The target is thioredoxin, a small protein that reduces disulfide bonds in other proteins.

Target sequence: MVKHINQDEFEKEVLNEEGVVVVDFFATWCGPCKMLAPVLDEVQDEMKNVKIVKIDIDENSDKAYEYGVKNIPTIKIFKNGEEITTNVGFVPKNLLKEMIEKTL

Starting nanobody: EVQLVESGGGLVQPGGSLTLSCAASGFTLPIPRMAWYRQAPGKKRELVAGIYIDGSTTYMDSVKGRFTISRDNAKNSVYLQMNSLRAEDTAVYYCAAAGLLGPSFRLYWGQGTLVTVSS

Structure prediction before any mutation:
Amino acid sequence: MVKHINQDEFEKEVLNEEGVVVVDFFATWCGPCKMLAPVLDEVQDEMKNVKIVKIDIDENSDKAYEYGVKNIPTIKIFKNGEEITTNVGFVPKNLLKEMIEKTL
Amino acid sequence: EVQLVESGGGLVQPGGSLTLSCAASGFTLPIPRMAWYRQAPGKKRELVAGIYIDGSTTYMDSVKGRFTISRDNAKNSVYLQMNSLRAEDTAVYYCAAAGLLGPSFRLYWGQGTLVTVSS
């Protein structure tokens, strides 16, 4: 299962993490977010060289606002603490893997 | 054009009450969730209370029993009844809502209304 983080953990889990971190900004009431959840689990199982985390925007609105998240789900990919890719909306597994692979 | 317009903020004594209102316009589908957030100077923005279209609610711990969120689905409006106000409740209060847009929900924020609790 992909780890859920809160906004107090964001610096440690995302910004201070060396390598690639995939962050899913989501909400529990969001249908497309629910569709994306199993995709993230599958990708995490298949790609051991990346870290995937989720952050609930209802409980962590300050981080959503800080990173300009205006739509959910939004996936942001960080590399060595630097935001390098953003995808808005549902994305199927093969495309998500391609997006991540381009960051490696 | 989607708009969220807050009202009801102001200056109130400790122990007093205020009712915040937020009117949402421009949404073409029912709004699944509306909420109130607040941000005090030097603090992070935090969820105060949320309400789903089915009427279920969530509250941050420090406001439980003092604040009540409610909504009028016909008017696309959300309200926050704030009782037993404390100095720590001083903040700018923001209304928030989401609307479906293609493969995602778009998040909307109001401009904020200031609540000051001071003797």

The site centers on thioredoxin's W29, C30 and P32 and the loops at V69 to P73 and G89 to F90, reaching out to D58, S61, D62 and D8. Numbering runs sequentially along each chain, with no antibody scheme. All structures and effects on binding here are computed, not measured. Each variant is compared with the parent, the best design so far.

What does R to T at position 33 do to affinity?

Result: It is predicted to lower it. In CDR1, the binder's R33 lies against target W29 and forms a salt bridge with target D58. Threonine is short and uncharged, so probably cannot do the same, though this variant yields no reliable pose.

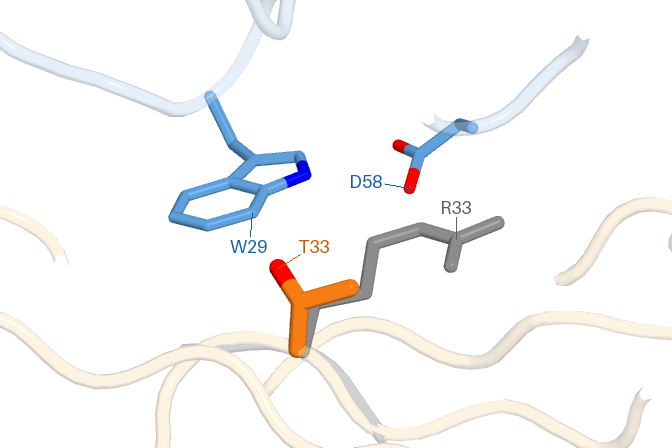
R to T at position 33, overlaid on the parent's pose by target W29 and D58, with the old side chain gray, the new one orange and target residues blue. These views use one predicted model apiece and draw its polar contacts as dashes; only those that persist from model to model count as bonds in the text.

Is R to Q at position 33 likely to harm binding?

Result: Yes, harm is predicted. Glutamine keeps more of arginine's length but has no charge to offer target D58. Its placement is too uncertain to confirm that explanation.

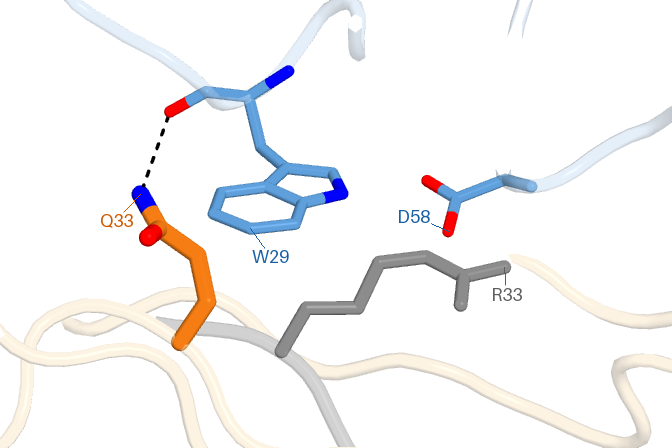
R to Q at position 33, with target W29 and D58.

With L to K at position 107, is binding tightened or loosened?

Result: Loosened, by the prediction. In CDR3, L107 touches target W29, K70 and I72 and hydrogen-bonds to K70, backbone to backbone. A charge may be unwelcome on this largely greasy patch, but there is no trustworthy pose to check.

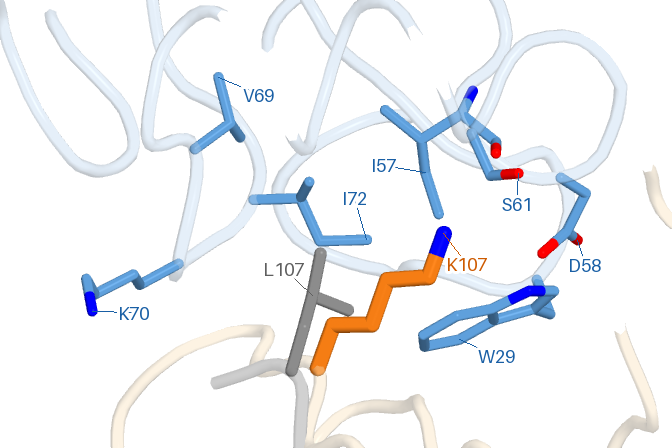
L to K at position 107, overlaid on the parent's pose near target W29, K70 and I72.

Does P to N at position 103 improve or spoil binding?

Result: It greatly improves predicted binding, and this variant becomes the parent. Proline in this CDR3 spot touches target G89 and makes a backbone hydrogen bond with F90. Asparagine keeps both and also rests against F90, while binder S104 gains a hydrogen bond to target N71. Removing proline's rigid ring may let the loop settle closer.

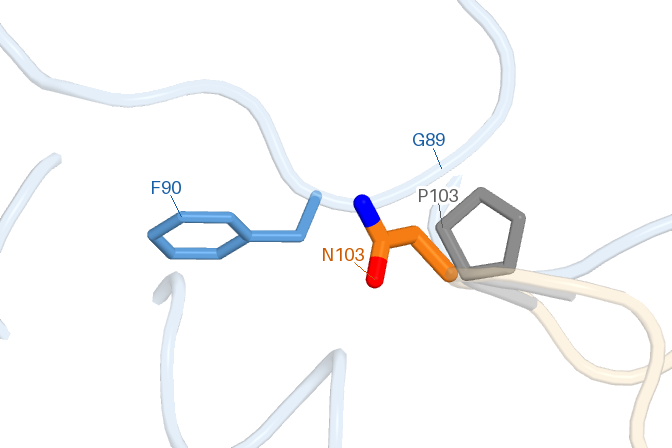
P to N at position 103, with target G89 and F90.

Is the variant with Y to L at position 52 a worse binder than the parent?

Result: No, it is predicted to be far better, and the swap is kept. Either side chain at this CDR2 position meets target W29, and the binder's P32 loses its contact with that ring. The contacts do not explain the gain.

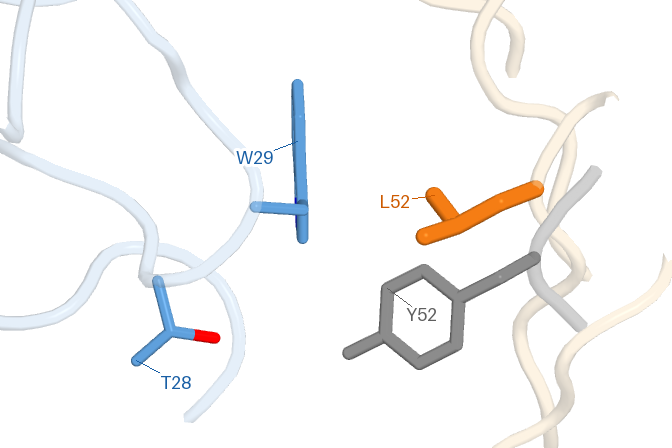
Y to L at position 52, with target T28 and W29.

Would L to F at position 52 tighten or loosen the grip?

Result: Loosen it, as modelled. Phenylalanine still reaches target W29, and binder F105 even adds contact with target I72. Since tyrosine also trails leucine, an aromatic ring may fit this spot less comfortably.

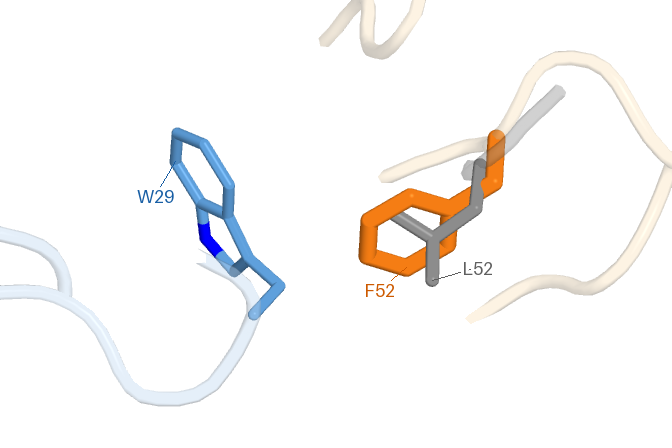
L to F at position 52, beside target W29.

What do S to Y at position 104 and F to Y at position 105 together do to affinity?

Result: Predicted affinity is about unchanged, so the parent stays. In CDR3, Y104 trades serine's hydrogen bond to target N71 for packing against N71 and V88. Y105 keeps phenylalanine's contacts with target W29, C30 and P32 and its backbone bond to I72, and adds packing there. Binder N103 stops leaning on target F90, so gains and losses may cancel.

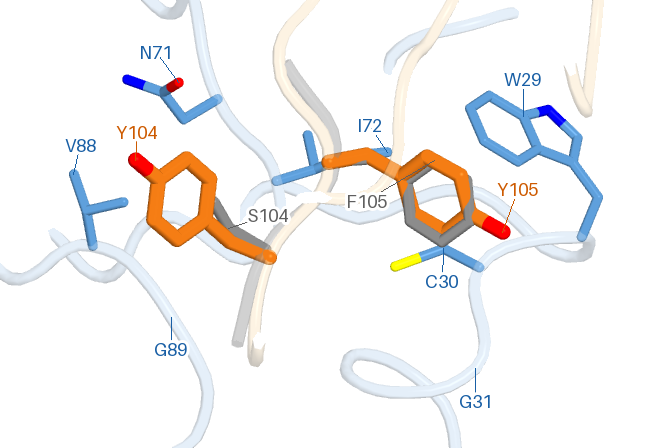
S to Y at position 104 and F to Y at position 105, with target W29, N71, I72 and V88.

Is R to N at position 33 likely to harm binding?

Result: Yes, the predicted loss is large. The complex cannot be placed with confidence, but short, neutral asparagine presumably cannot both cover target W29 and pair with D58.

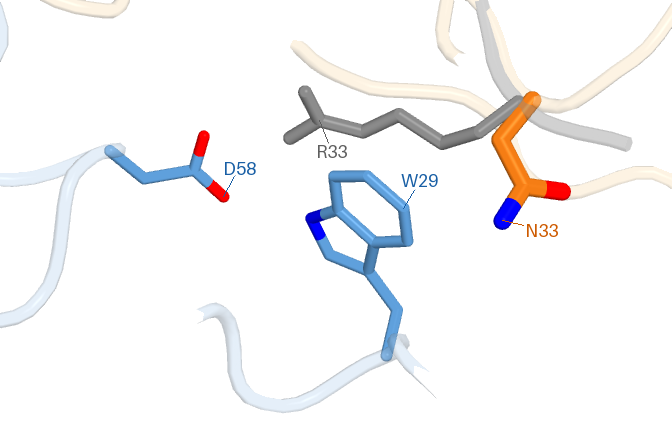
R to N at position 33, overlaid on the parent's pose by target W29 and D58.

With F to D at position 105, is binding tightened or loosened?

Result: Loosened, going by the computation. Aspartate retains the contacts with target W29 and C30 and the backbone bond to I72 but loses target P32, while binder L107 picks up target W29. A small charged group likely covers this nonpolar surface less well than a ring.

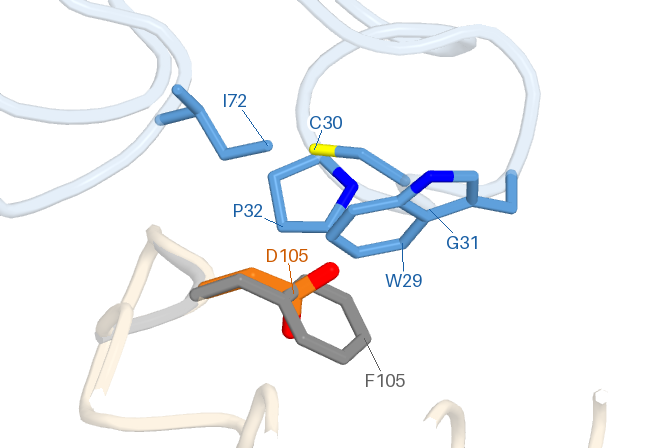
F to D at position 105, with target W29, C30, P32 and I72.

Do P to Y at position 32 and R to K at position 106 improve or spoil binding?

Result: They improve it in the prediction, and both carry forward. The binder's P32 has no consistent target contact, whereas Y32 brings a CDR1 ring against target W29. In CDR3, K106 keeps arginine's contact with target N71 but drops K70. The new ring is a plausible contributor, though this pair cannot apportion credit.

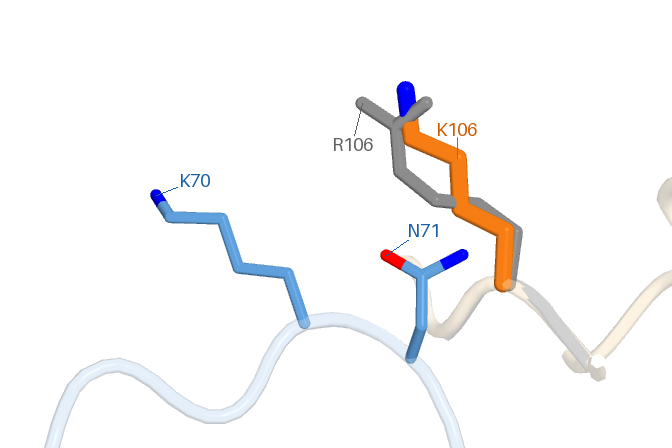
R to K at position 106, with target K70 and N71.

Is the variant with L to T at position 52 and L to Y at position 107 a worse binder than the parent?

Result: Yes, it is predicted to be worse. T52 loses leucine's hold on target W29. Y107 keeps the backbone bond to target K70 and contact with I72, exchanges packing on K70 for W29 and I57, and hydrogen-bonds to D58. Either swap could be responsible, and added contacts are no guarantee of a better design.

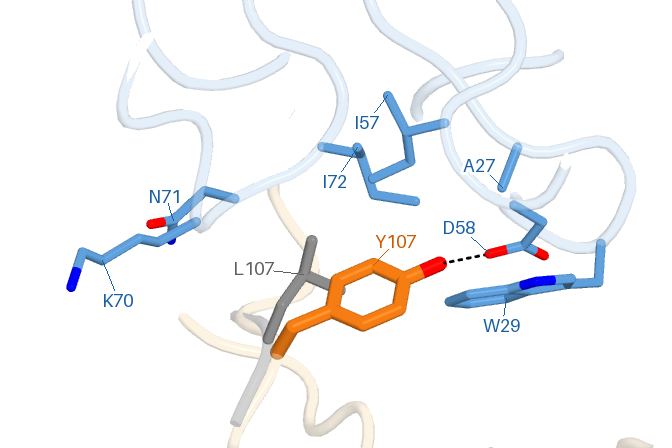
L to Y at position 107, with target W29, I57, D58, K70 and I72.

Would R to Y at position 33 with N to F at position 103 tighten or loosen the grip?

Result: Loosen it greatly, as computed. Y33 still lies against target W29, but the salt bridge to D58 is gone. F103 keeps its packing and backbone pairing with target F90, yet loses G89 and an extra hydrogen bond that the parent's asparagine makes to the F90 backbone. Both polar losses may matter.

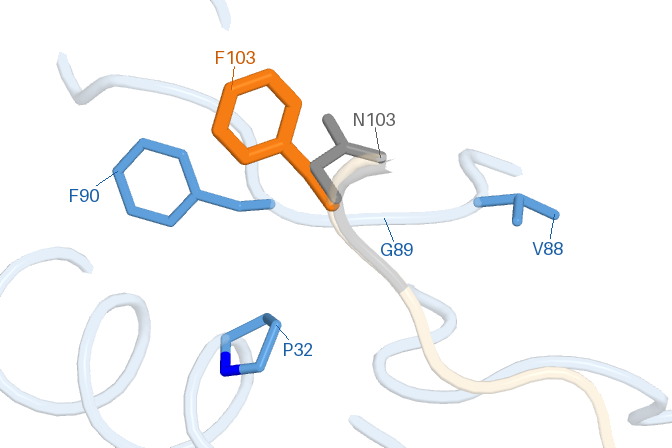
N to F at position 103, with target V88, G89 and F90.

What does Y to L at position 32 do to affinity?

Result: It sharply lowers predicted affinity. Tyrosine sits against target W29, while leucine only grazes it. This swap isolates position 32 and suggests that a broad, flat ring suits the tryptophan from this side.

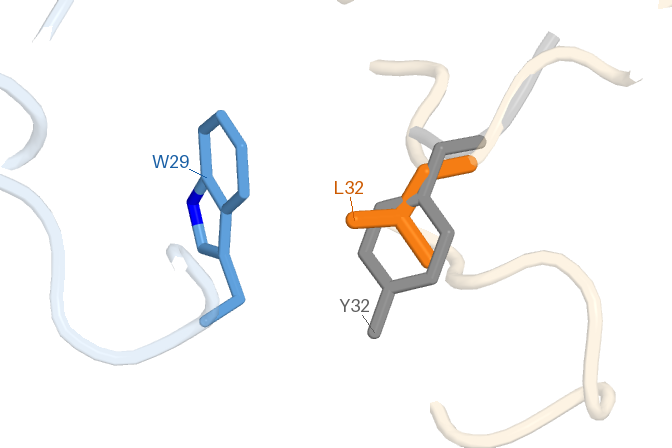
Y to L at position 32, beside target W29.

Is R to G at position 33 likely to harm binding?

Result: Yes, severe harm is expected. With no side chain, glycine gives up both target W29 and D58. Binder L52 also loses W29, hinting that arginine helps organize its surroundings. A new contact between framework R45 and target S61 evidently does not compensate.

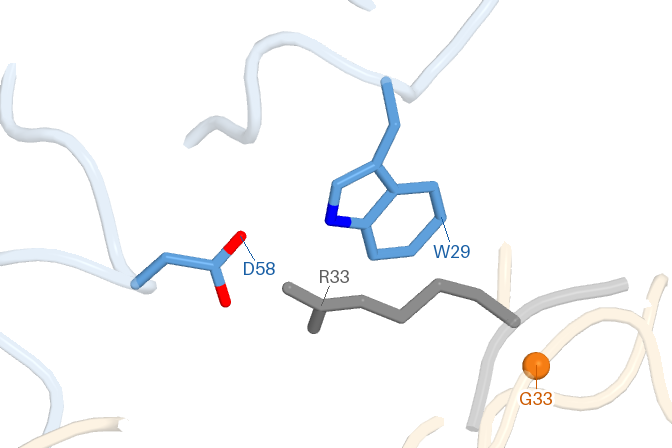
R to G at position 33, with target W29 and D58.

With S to Y at position 104 alone, is binding tightened or loosened?

Result: Seemingly neither in the prediction, so serine stays. Packing against target N71 and V88 again replaces the hydrogen bond to N71. Binder L100 gains contact with target P32 while binder K106 loses target N71, which looks like an even trade.

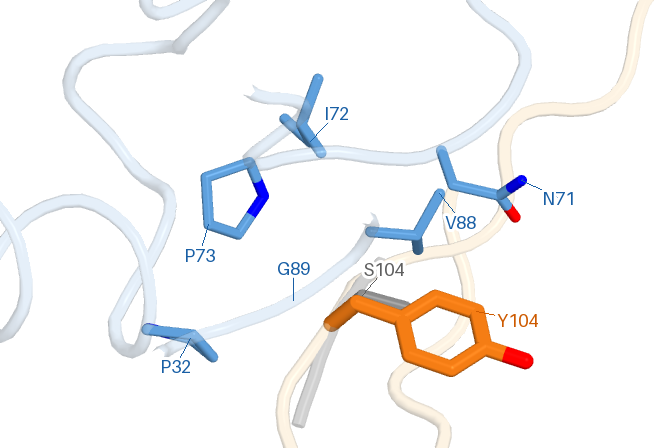
S to Y at position 104, with target P32, N71 and V88.

Does L to I at position 107 improve or spoil binding?

Result: It does neither, as modelled, and leucine is retained. Isoleucine no longer packs against target K70 but preserves the backbone bond to it and the contact with I72. A similarly sized hydrophobic side chain appears sufficient.

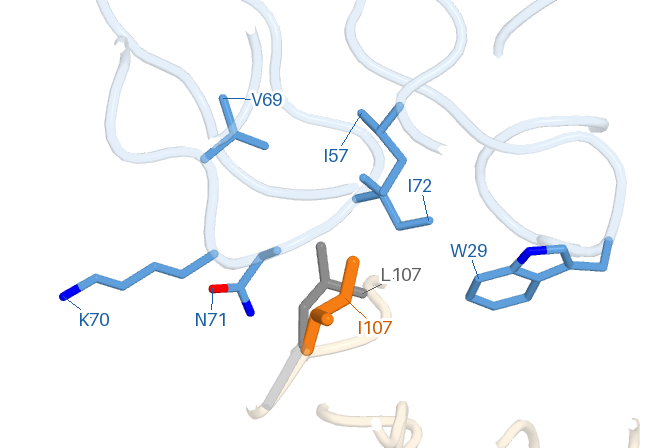
L to I at position 107, with target K70 and I72.

Is the variant with L to A at position 107 a worse binder than the parent?

Result: Yes, its computed binding is weaker. Alanine keeps the backbone bond to target K70 but packs against neither K70 nor I72. Set beside isoleucine, this suggests that reaching target I72 is the side chain's useful job.

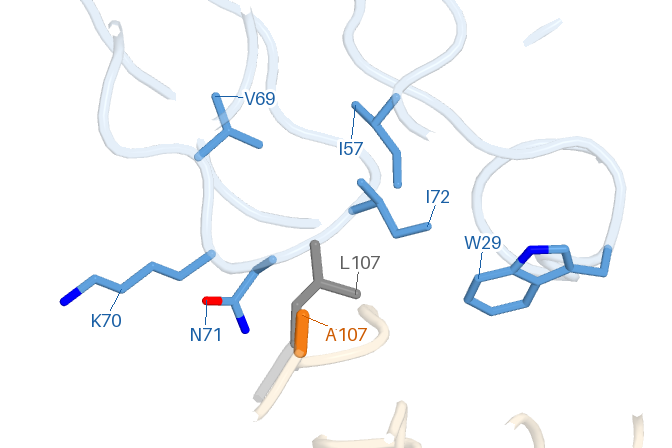
L to A at position 107, with target K70 and I72.

Would R to S at position 33 tighten or loosen the grip?

Result: Loosen it a great deal, by the prediction. No dependable pose emerges, but serine has neither the reach nor the charge that arginine brings to target W29 and D58.

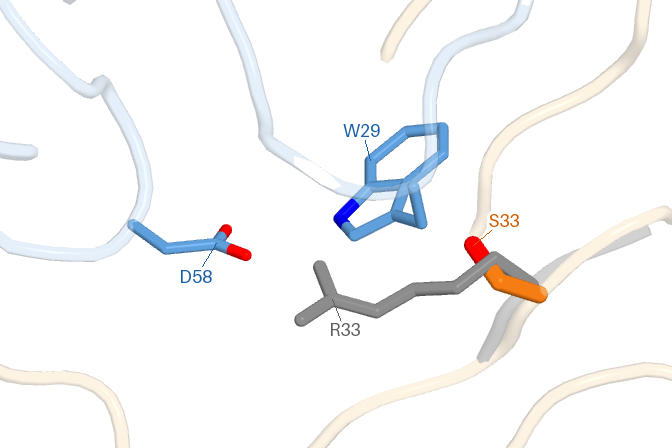
R to S at position 33, overlaid on the parent's pose by target W29 and D58.

The best design overall carries P to Y at position 32, Y to L at position 52, P to N at position 103 and R to K at position 106. It is predicted to bind far better than the start, with a confidently modelled interface.

Final sequence: EVQLVESGGGLVQPGGSLTLSCAASGFTLPIYRMAWYRQAPGKKRELVAGILIDGSTTYMDSVKGRFTISRDNAKNSVYLQMNSLRAEDTAVYYCAAAGLLGNSFKLYWGQGTLVTVSS

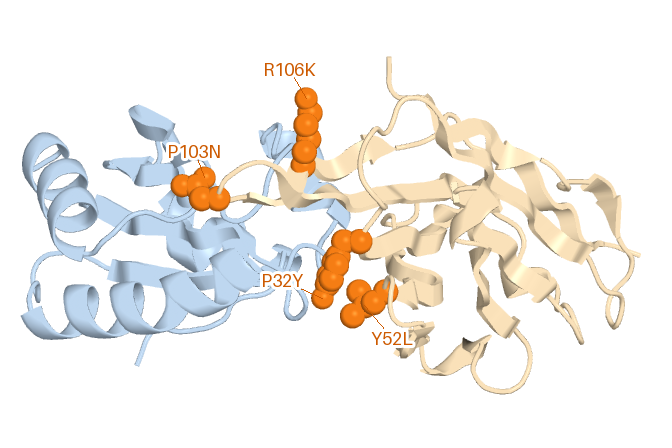
The final complex, with the target pale blue, the binder pale orange and side chains that differ from the start as orange spheres.

What does thioredoxin want from a binder? The predictions favor surrounding its W29 with an aromatic ring at binder position 32, leucine at 52, a ring at 105 and arginine at 33, which also pairs with target D58. Every replacement tried for that arginine gives a worse design.

They also favor a CDR3 whose backbone hydrogen-bonds to target K70, I72 and F90, with asparagine at binder position 103 and a medium-sized hydrophobic residue, leucine or isoleucine, at 107. Position 104 accepts serine or tyrosine, and lysine at 106 is never tested alone. Framework residues Y37, K44, R45 and L47 also meet the target, but none is varied.

The choices to avoid, on these predictions, are a neutral residue at 33, leucine at 32, tyrosine or phenylalanine at 52, proline at 103, aspartate at 105, and lysine or alanine at 107.